Engineer: The target is UDP-N-acetylmuramate--alanine ligase from Pseudoalteromonas, or possibly one domain of it: MERLFSYGTLQQENVQQSNFGRKLAGEEAVLTGYRLSEIKISDANVVKQSGKAYHPILIFTGSVSDEVKGSCFWLTPEELAQVDRYEVAEYTRINATTKDGKSCWIYAASSEVSADL

The starting design is a 93-residue minibinder: QQQDLTEEEYRERARRAARRFINALRLIIERNEILIANIEREAREEGMSPEEFAAAILRAATQFRANLRNLFERDLGRLIAAVRDLAEHLAQQ

How does it sit on the target?

Analyst: The structures and outcomes here are all computed from models of the interface, not measured. Two binder helices make contact. On helix 1, L27 rests against target S111, while R31, I34 and L35 gather around target F60. On helix 2, Q63, N67 and N70 hydrogen-bond along the target strand from R93 to T97, and R74 forms salt bridges with target D84 and E87. Each step is compared with the reference, meaning the best design so far.

Engineer: What does L27->Q do to that spot against target S111?

Analyst: It is computed to be favorable, and the variant becomes the reference. Q27 still lies against target S111 and adds a hydrogen bond to target S114. An amide probably suits these serines because it offers polar bonding that leucine cannot.

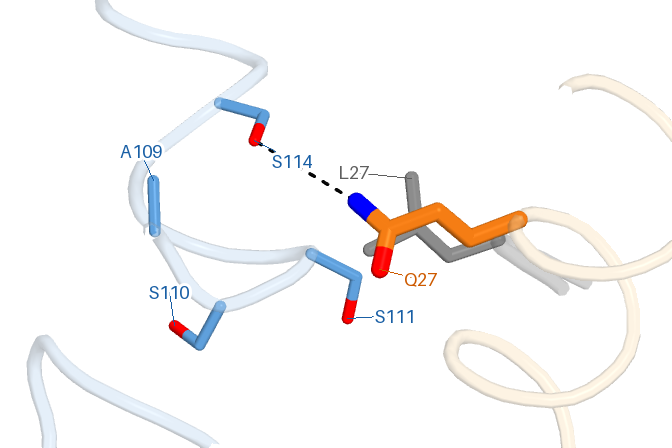
Binder L27->Q near target A109, S110, S111 and S114, with the old side chain gray, the new one orange and target residues blue. Only one of the repeated predictions is pictured each time, with dashes for its possible hydrogen bonds; the text goes by what most predictions agree on, which may be fewer bonds.

Engineer: How about R16->L with R74->E? Binder R16 has no stable contact, while R74 now pairs with target D84, hydrogen-bonds to target T92 and sits near the positive target R93.

Analyst: This variant is predicted to bind worse, so the reference stays. L16 grazes target E112, E74 only brushes target R93, and binder Q63 stops packing against target N95. Losing the salt bridge may outweigh relieving the repulsion, though the two substitutions are not separated.

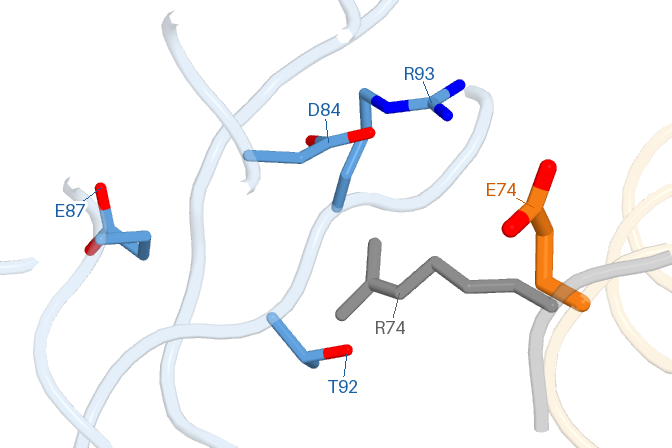
Binder R74->E with target D84, E87, T92 and R93.

Engineer: Suppose R74->W comes with N70->S. Binder N70 bonds to the backbone of target R93 and leans on target W105.

Analyst: The modelled interface deteriorates sharply, and both are dropped. The binder cannot be placed reliably, so its new contacts are unknown. Serine may be too short to reach the strand, and tryptophan cannot form a salt bridge.

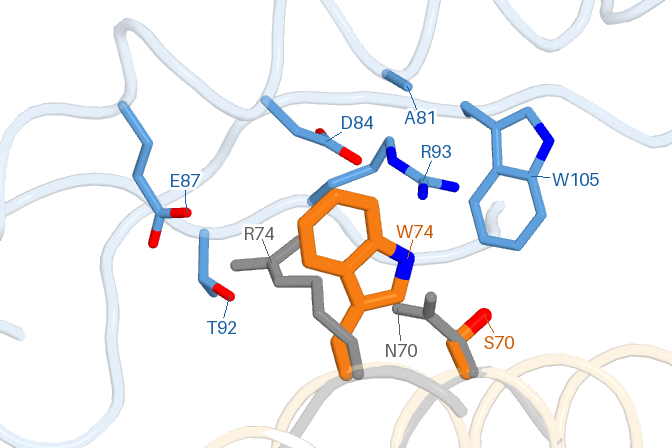
Binder R74->W and N70->S, overlaid on the reference pose, with target D84, E87, T92, R93 and W105.

Engineer: And R31->W with Q63->R? Binder R31 lies on target F60, and Q63 packs against target N95 and A96 while hydrogen-bonding to target T97.

Analyst: Together they are predicted to be very damaging, and neither is kept. No trustworthy binding arrangement emerges. Larger side chains might fit poorly at either site, but that is only an inference.

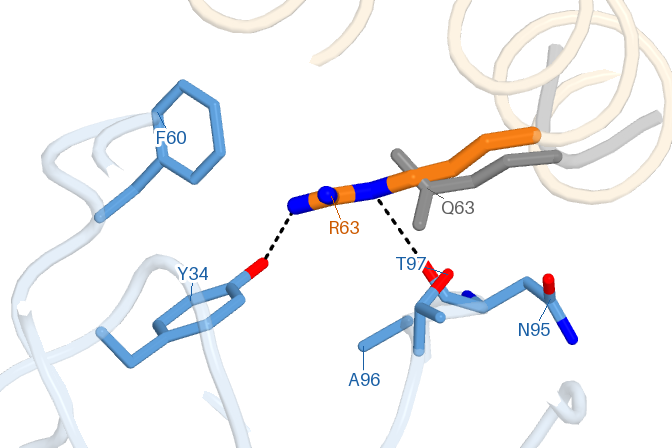
Binder Q63->R with target Y34, F60, N95, A96 and T97.

Engineer: Binder R20 only skims target A89 and E112. What happens with R20->E?

Analyst: The substitution is computed to be unfavorable and is left behind. E20 has no lasting contact. With target E87 and E112 nearby, this acidic region plausibly prefers a positive side chain to another negative one.

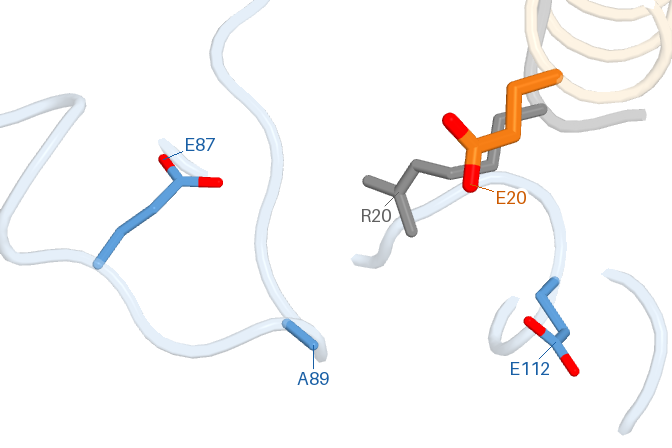
Binder R20->E with target E87, A89 and E112.

Engineer: What about L58->Q, at a helix 2 position with no regular target contact?

Analyst: It is predicted to be tolerated, with essentially no change, so the reference keeps leucine. Q58 does not engage the target either. Binder R20 settles against target E112, without evident benefit.

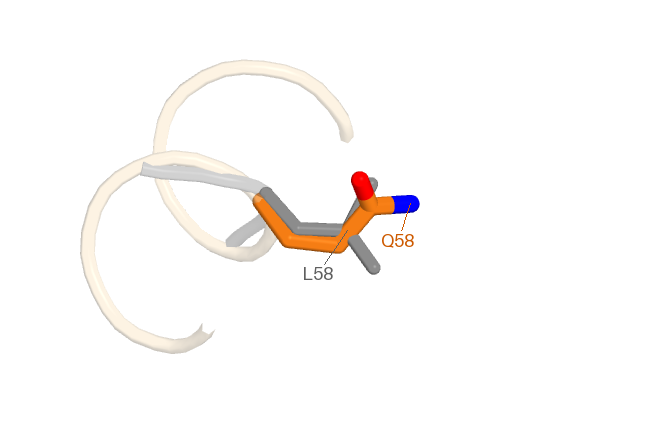
Binder L58->Q, with no target residue close enough to draw.

Engineer: Take R31->H and Q63->E, changing the binder residues on target F60 and the target's N95 to T97 stretch.

Analyst: The pair is predicted to bind worse and is not adopted. Its placement is too uncertain to read contacts from. Glutamate has nearly glutamine's shape but cannot donate a side-chain hydrogen bond, which could matter beside target T97. The histidine could also be responsible.

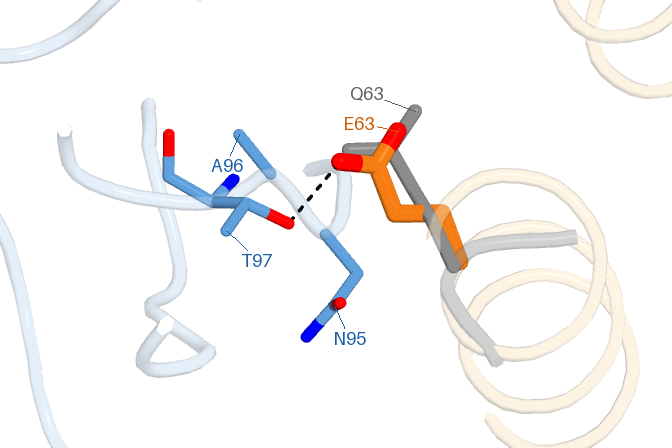
Binder Q63->E with target N95, A96 and T97.

Engineer: What if Q63->Y is paired with N67->Y? Binder N67 rests on target N95 and bonds to its backbone, one helical turn from Q63.

Analyst: That step is computed to be strongly unfavorable, and the reference stands. The model finds no dependable pose. Amides are well suited to bonding with a strand's backbone, and bulky rings may both remove those bonds and hold the helix away.

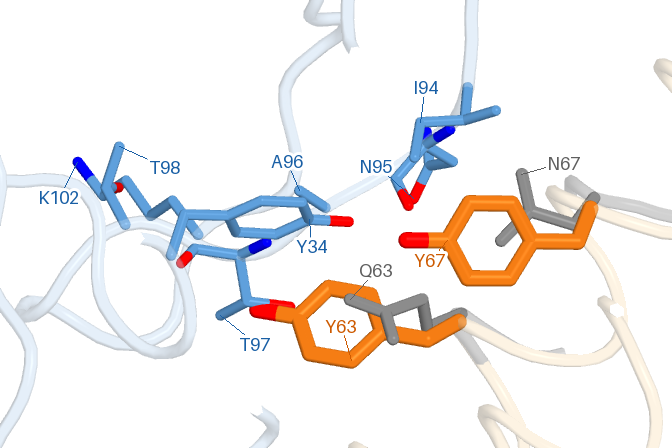
Binder Q63->Y and N67->Y, overlaid on the reference pose, with target Y34, I94 through T98, and K102.

Engineer: How does R31->Q fare with A60->V? Binder R31 contacts target F60, while binder A60 has no steady partner.

Analyst: The modelled interface improves, and both enter the reference. Q31 stays on target F60 and adds a hydrogen bond to target Y34, while V60 makes no stable contact. Binder Q27 gains packing against target I94 and S110 and trades its bond to target S114 for one to the backbone of target A109. Binder Q63 and N70 lose their bonds to the target backbone. A better seating of helix 1 through Q31 is a plausible reason, but valine may contribute.

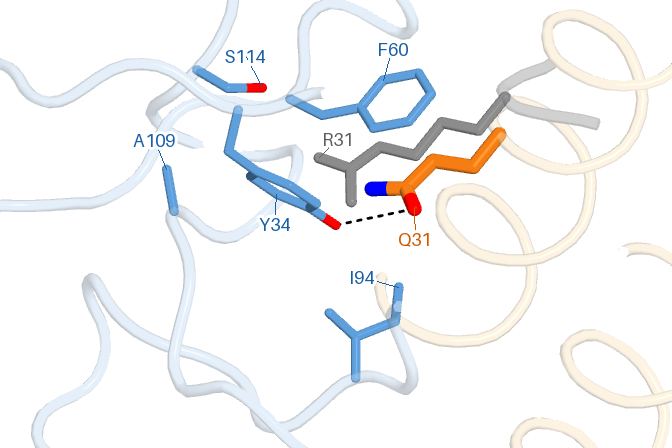
Binder R31->Q with target Y34, F60, I94, A109 and S114.

Engineer: Binder R59 sits against target G101. Does R59->M matter?

Analyst: Predicted binding is about the same, so arginine stays. M59 lies against target T97 instead, and binder Q63 regains its bond to that residue's backbone. The exchanged contacts appear to be of similar value.

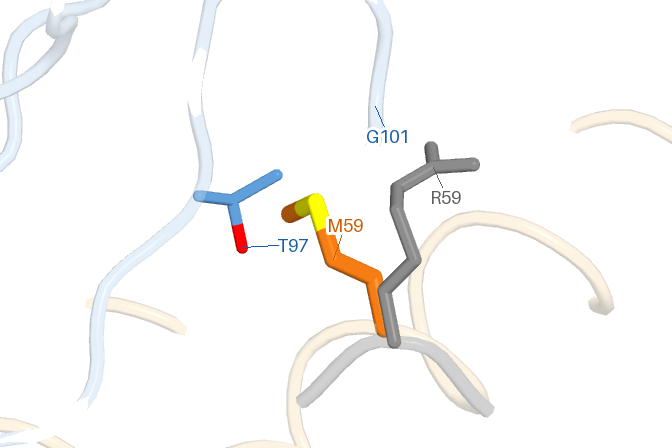
Binder R59->M with target T97 and G101.

Engineer: And N38->E, where the binder's asparagine hydrogen-bonds to the backbone of target G62?

Analyst: It is computed to be neutral and is not carried forward. E38 makes only glancing contact with target G62, S63 and V64, and binder A66 loses its packing against target W105. The backbone bond seems dispensable here.

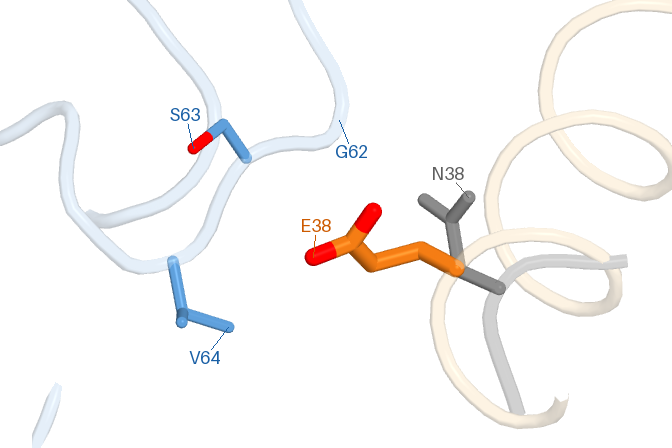
Binder N38->E with target G62, S63 and V64.

Engineer: What comes of E33->R with E46->H? Neither of these helix 1 glutamates touches the target consistently.

Analyst: The pair is predicted to be advantageous and joins the reference. Neither new residue has a stable contact, so the contacts do not explain the gain. Removing negative charge might help near an acidic target patch, but that is speculation.

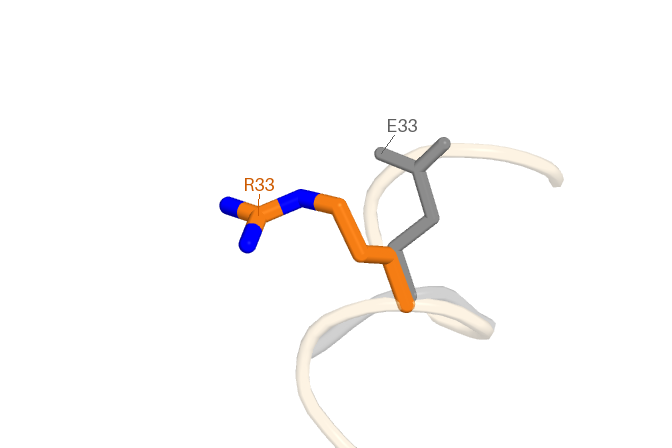
Binder E33->R, with no target residue near enough to show.

Engineer: Consider N23->R with I34->L. Binder N23 hydrogen-bonds to target E112 and, through its own backbone, to target S111. Binder I34 rests on target F60.

Analyst: This design is predicted to bind far worse and is set aside. R23 turns to a salt bridge with target E87 and packs against target T92, L34 remains on target F60, and binder Q63 loses its bond to target T97. The new salt bridge may not repay the lost bonds, although leucine's different branching could also cost something.

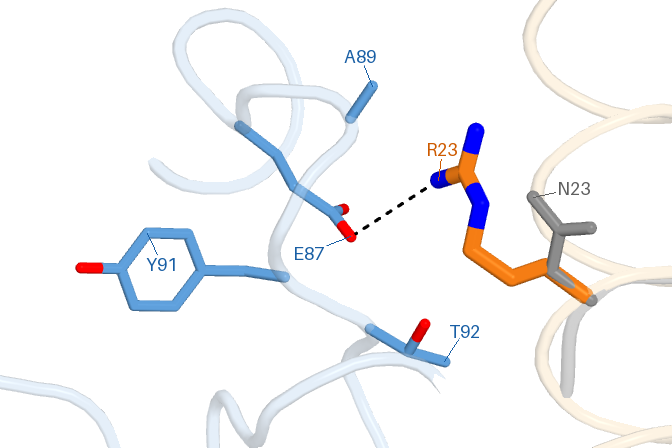
Binder N23->R, with the old binder overlaid on the new pose, beside target E87, A89, Y91 and T92.

Engineer: Binder I57 has no persistent target contact. What does I57->M do?

Analyst: The modelled interface is effectively unchanged, and the reference keeps isoleucine. M57 likewise has no partner, so this hydrophobic swap probably has little to act on.

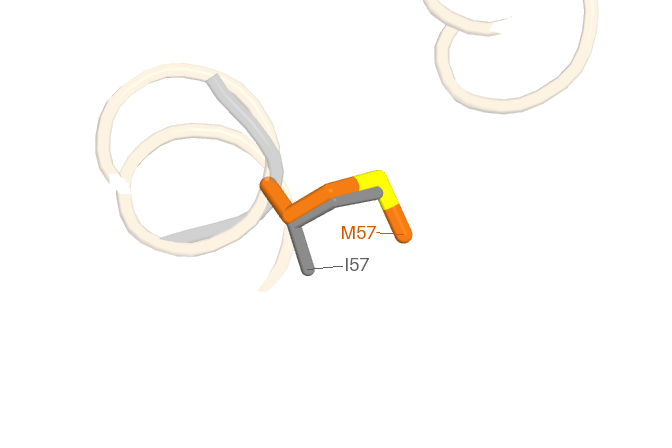
Binder I57->M, with no target residue within drawing range.

Engineer: And A24->V? That binder alanine also lacks a steady contact.

Analyst: The variant is predicted to bind better and becomes the reference. V24 reaches target T92, and binder R20 gains a hydrogen bond to the same threonine. Valine likely fills a small gap that alanine leaves open, and it may help position the arginine one turn away.

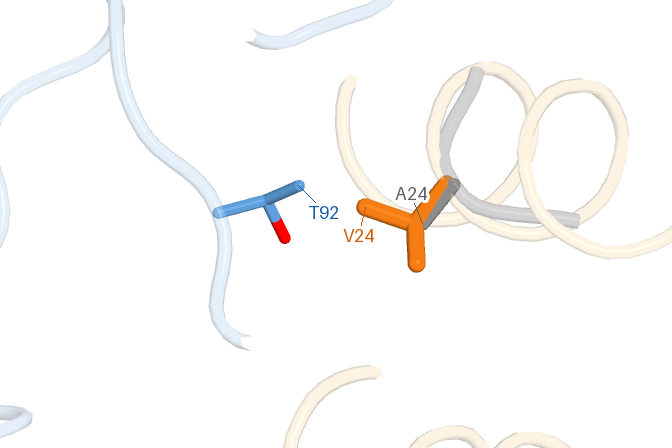
Binder A24->V with target T92.

Engineer: What about R20->P with N70->Q? Binder R20 now forms a salt bridge with target E87 and bonds to target T92 and the backbone of target A89 and Y91. Binder N70 bonds to target R93 and lies on target W105.

Analyst: The combination is predicted to be severely damaging and is discarded. No reliable docking arrangement remains. Proline cannot supply arginine's bonds and tends to disrupt helices, while the longer glutamine may misplace its amide. Either could contribute.

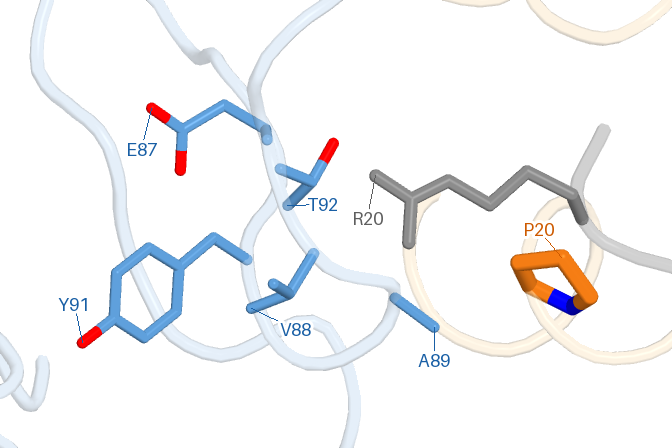
Binder R20->P with target E87, V88, A89, Y91 and T92.

Engineer: How does Q31->R do alongside T62->N? Binder Q31 bonds to target Y34 and contacts target F60, and binder T62 has no stable partner.

Analyst: The modelled interface deteriorates greatly, so the reference holds. R31 packs against target F60 and I94 and bonds to the backbone of target A109, but the bond to target Y34 is gone. Binder Q27 and N70 gain bonds to the target backbone. However, binder R20 loses its bond to target T92, binder N23 lets go of target E112, and binder E30 comes close to that same negative residue. Arginine may shift helix 1 unfavorably, though T62->N cannot be excluded.

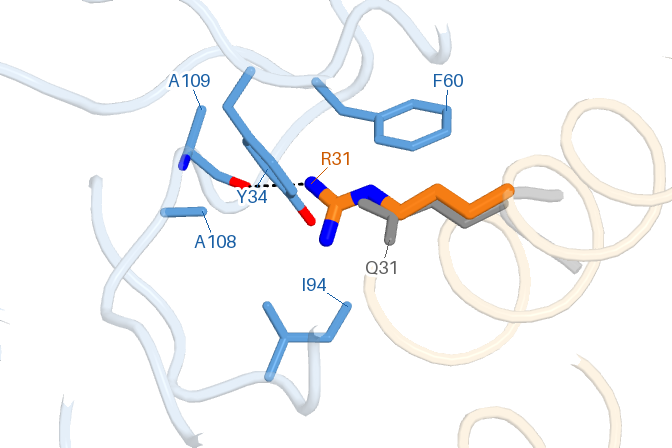
Binder Q31->R with target Y34, F60, I94, A108 and A109.

Engineer: Binder E73 makes no sustained contact with the target. What follows from E73->R?

Analyst: It is predicted to be tolerated without a gain, and it is not kept. R73 finds no partner, although binder N67 picks up contact with target I94. Making the binder more positive apparently does not help at every position.

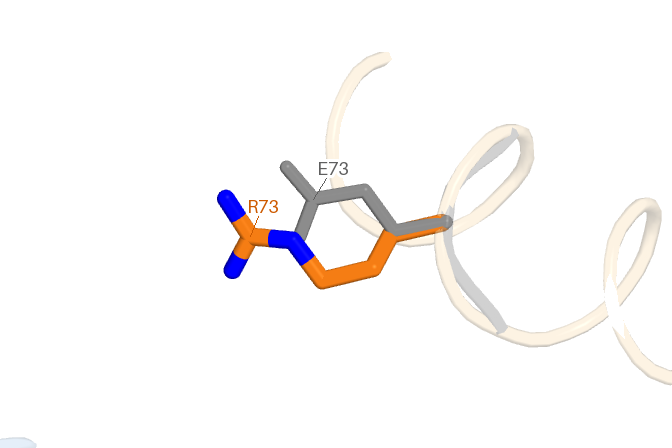
Binder E73->R, with no target residue close enough to appear.

Engineer: Which design is best overall?

Analyst: The one carrying A24->V, L27->Q, R31->Q, E33->R, E46->H and A60->V. It is predicted to bind far better than the start, with a confidently modelled interface. Its sequence is: QQQDLTEEEYRERARRAARRFINVLRQIIEQNRILIANIEREAREHGMSPEEFAAAILRVATQFRANLRNLFERDLGRLIAAVRDLAEHLAQQ

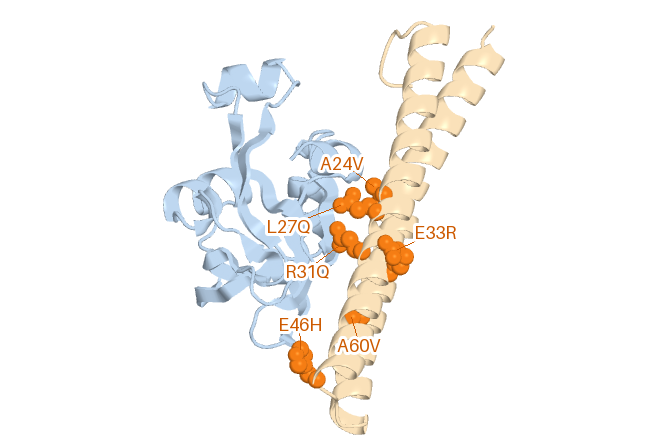
The whole final complex, with the target pale blue, the binder pale orange and side chains that differ from the start as orange spheres.

Engineer: So what does this target want from a binder?

Analyst: The predictions favor two helices presenting amides and modest hydrophobic groups, with arginines facing the acidic patch. On helix 1, that means positive R20 at target E87, small hydrophobic V24 on target T92, and the amides N23 and Q27 along target A109 to E112. Binder Q31 bonds to target Y34 and joins I34 and L35 around target F60. On helix 2, the amides Q63, N67 and N70 follow the target strand from R93 to T97, A66 sits against target N95, and R74 pairs with target D84 and E87.

The predictions argue against negative charge at binder position 20. They also disfavor replacing the helix 2 amides or R74, or putting proline at binder position 20 or arginine at 23 or 31, although that evidence comes from paired substitutions. Binder positions 38, 57, 58, 59 and 73 appear more permissive, at least for the side chains tried.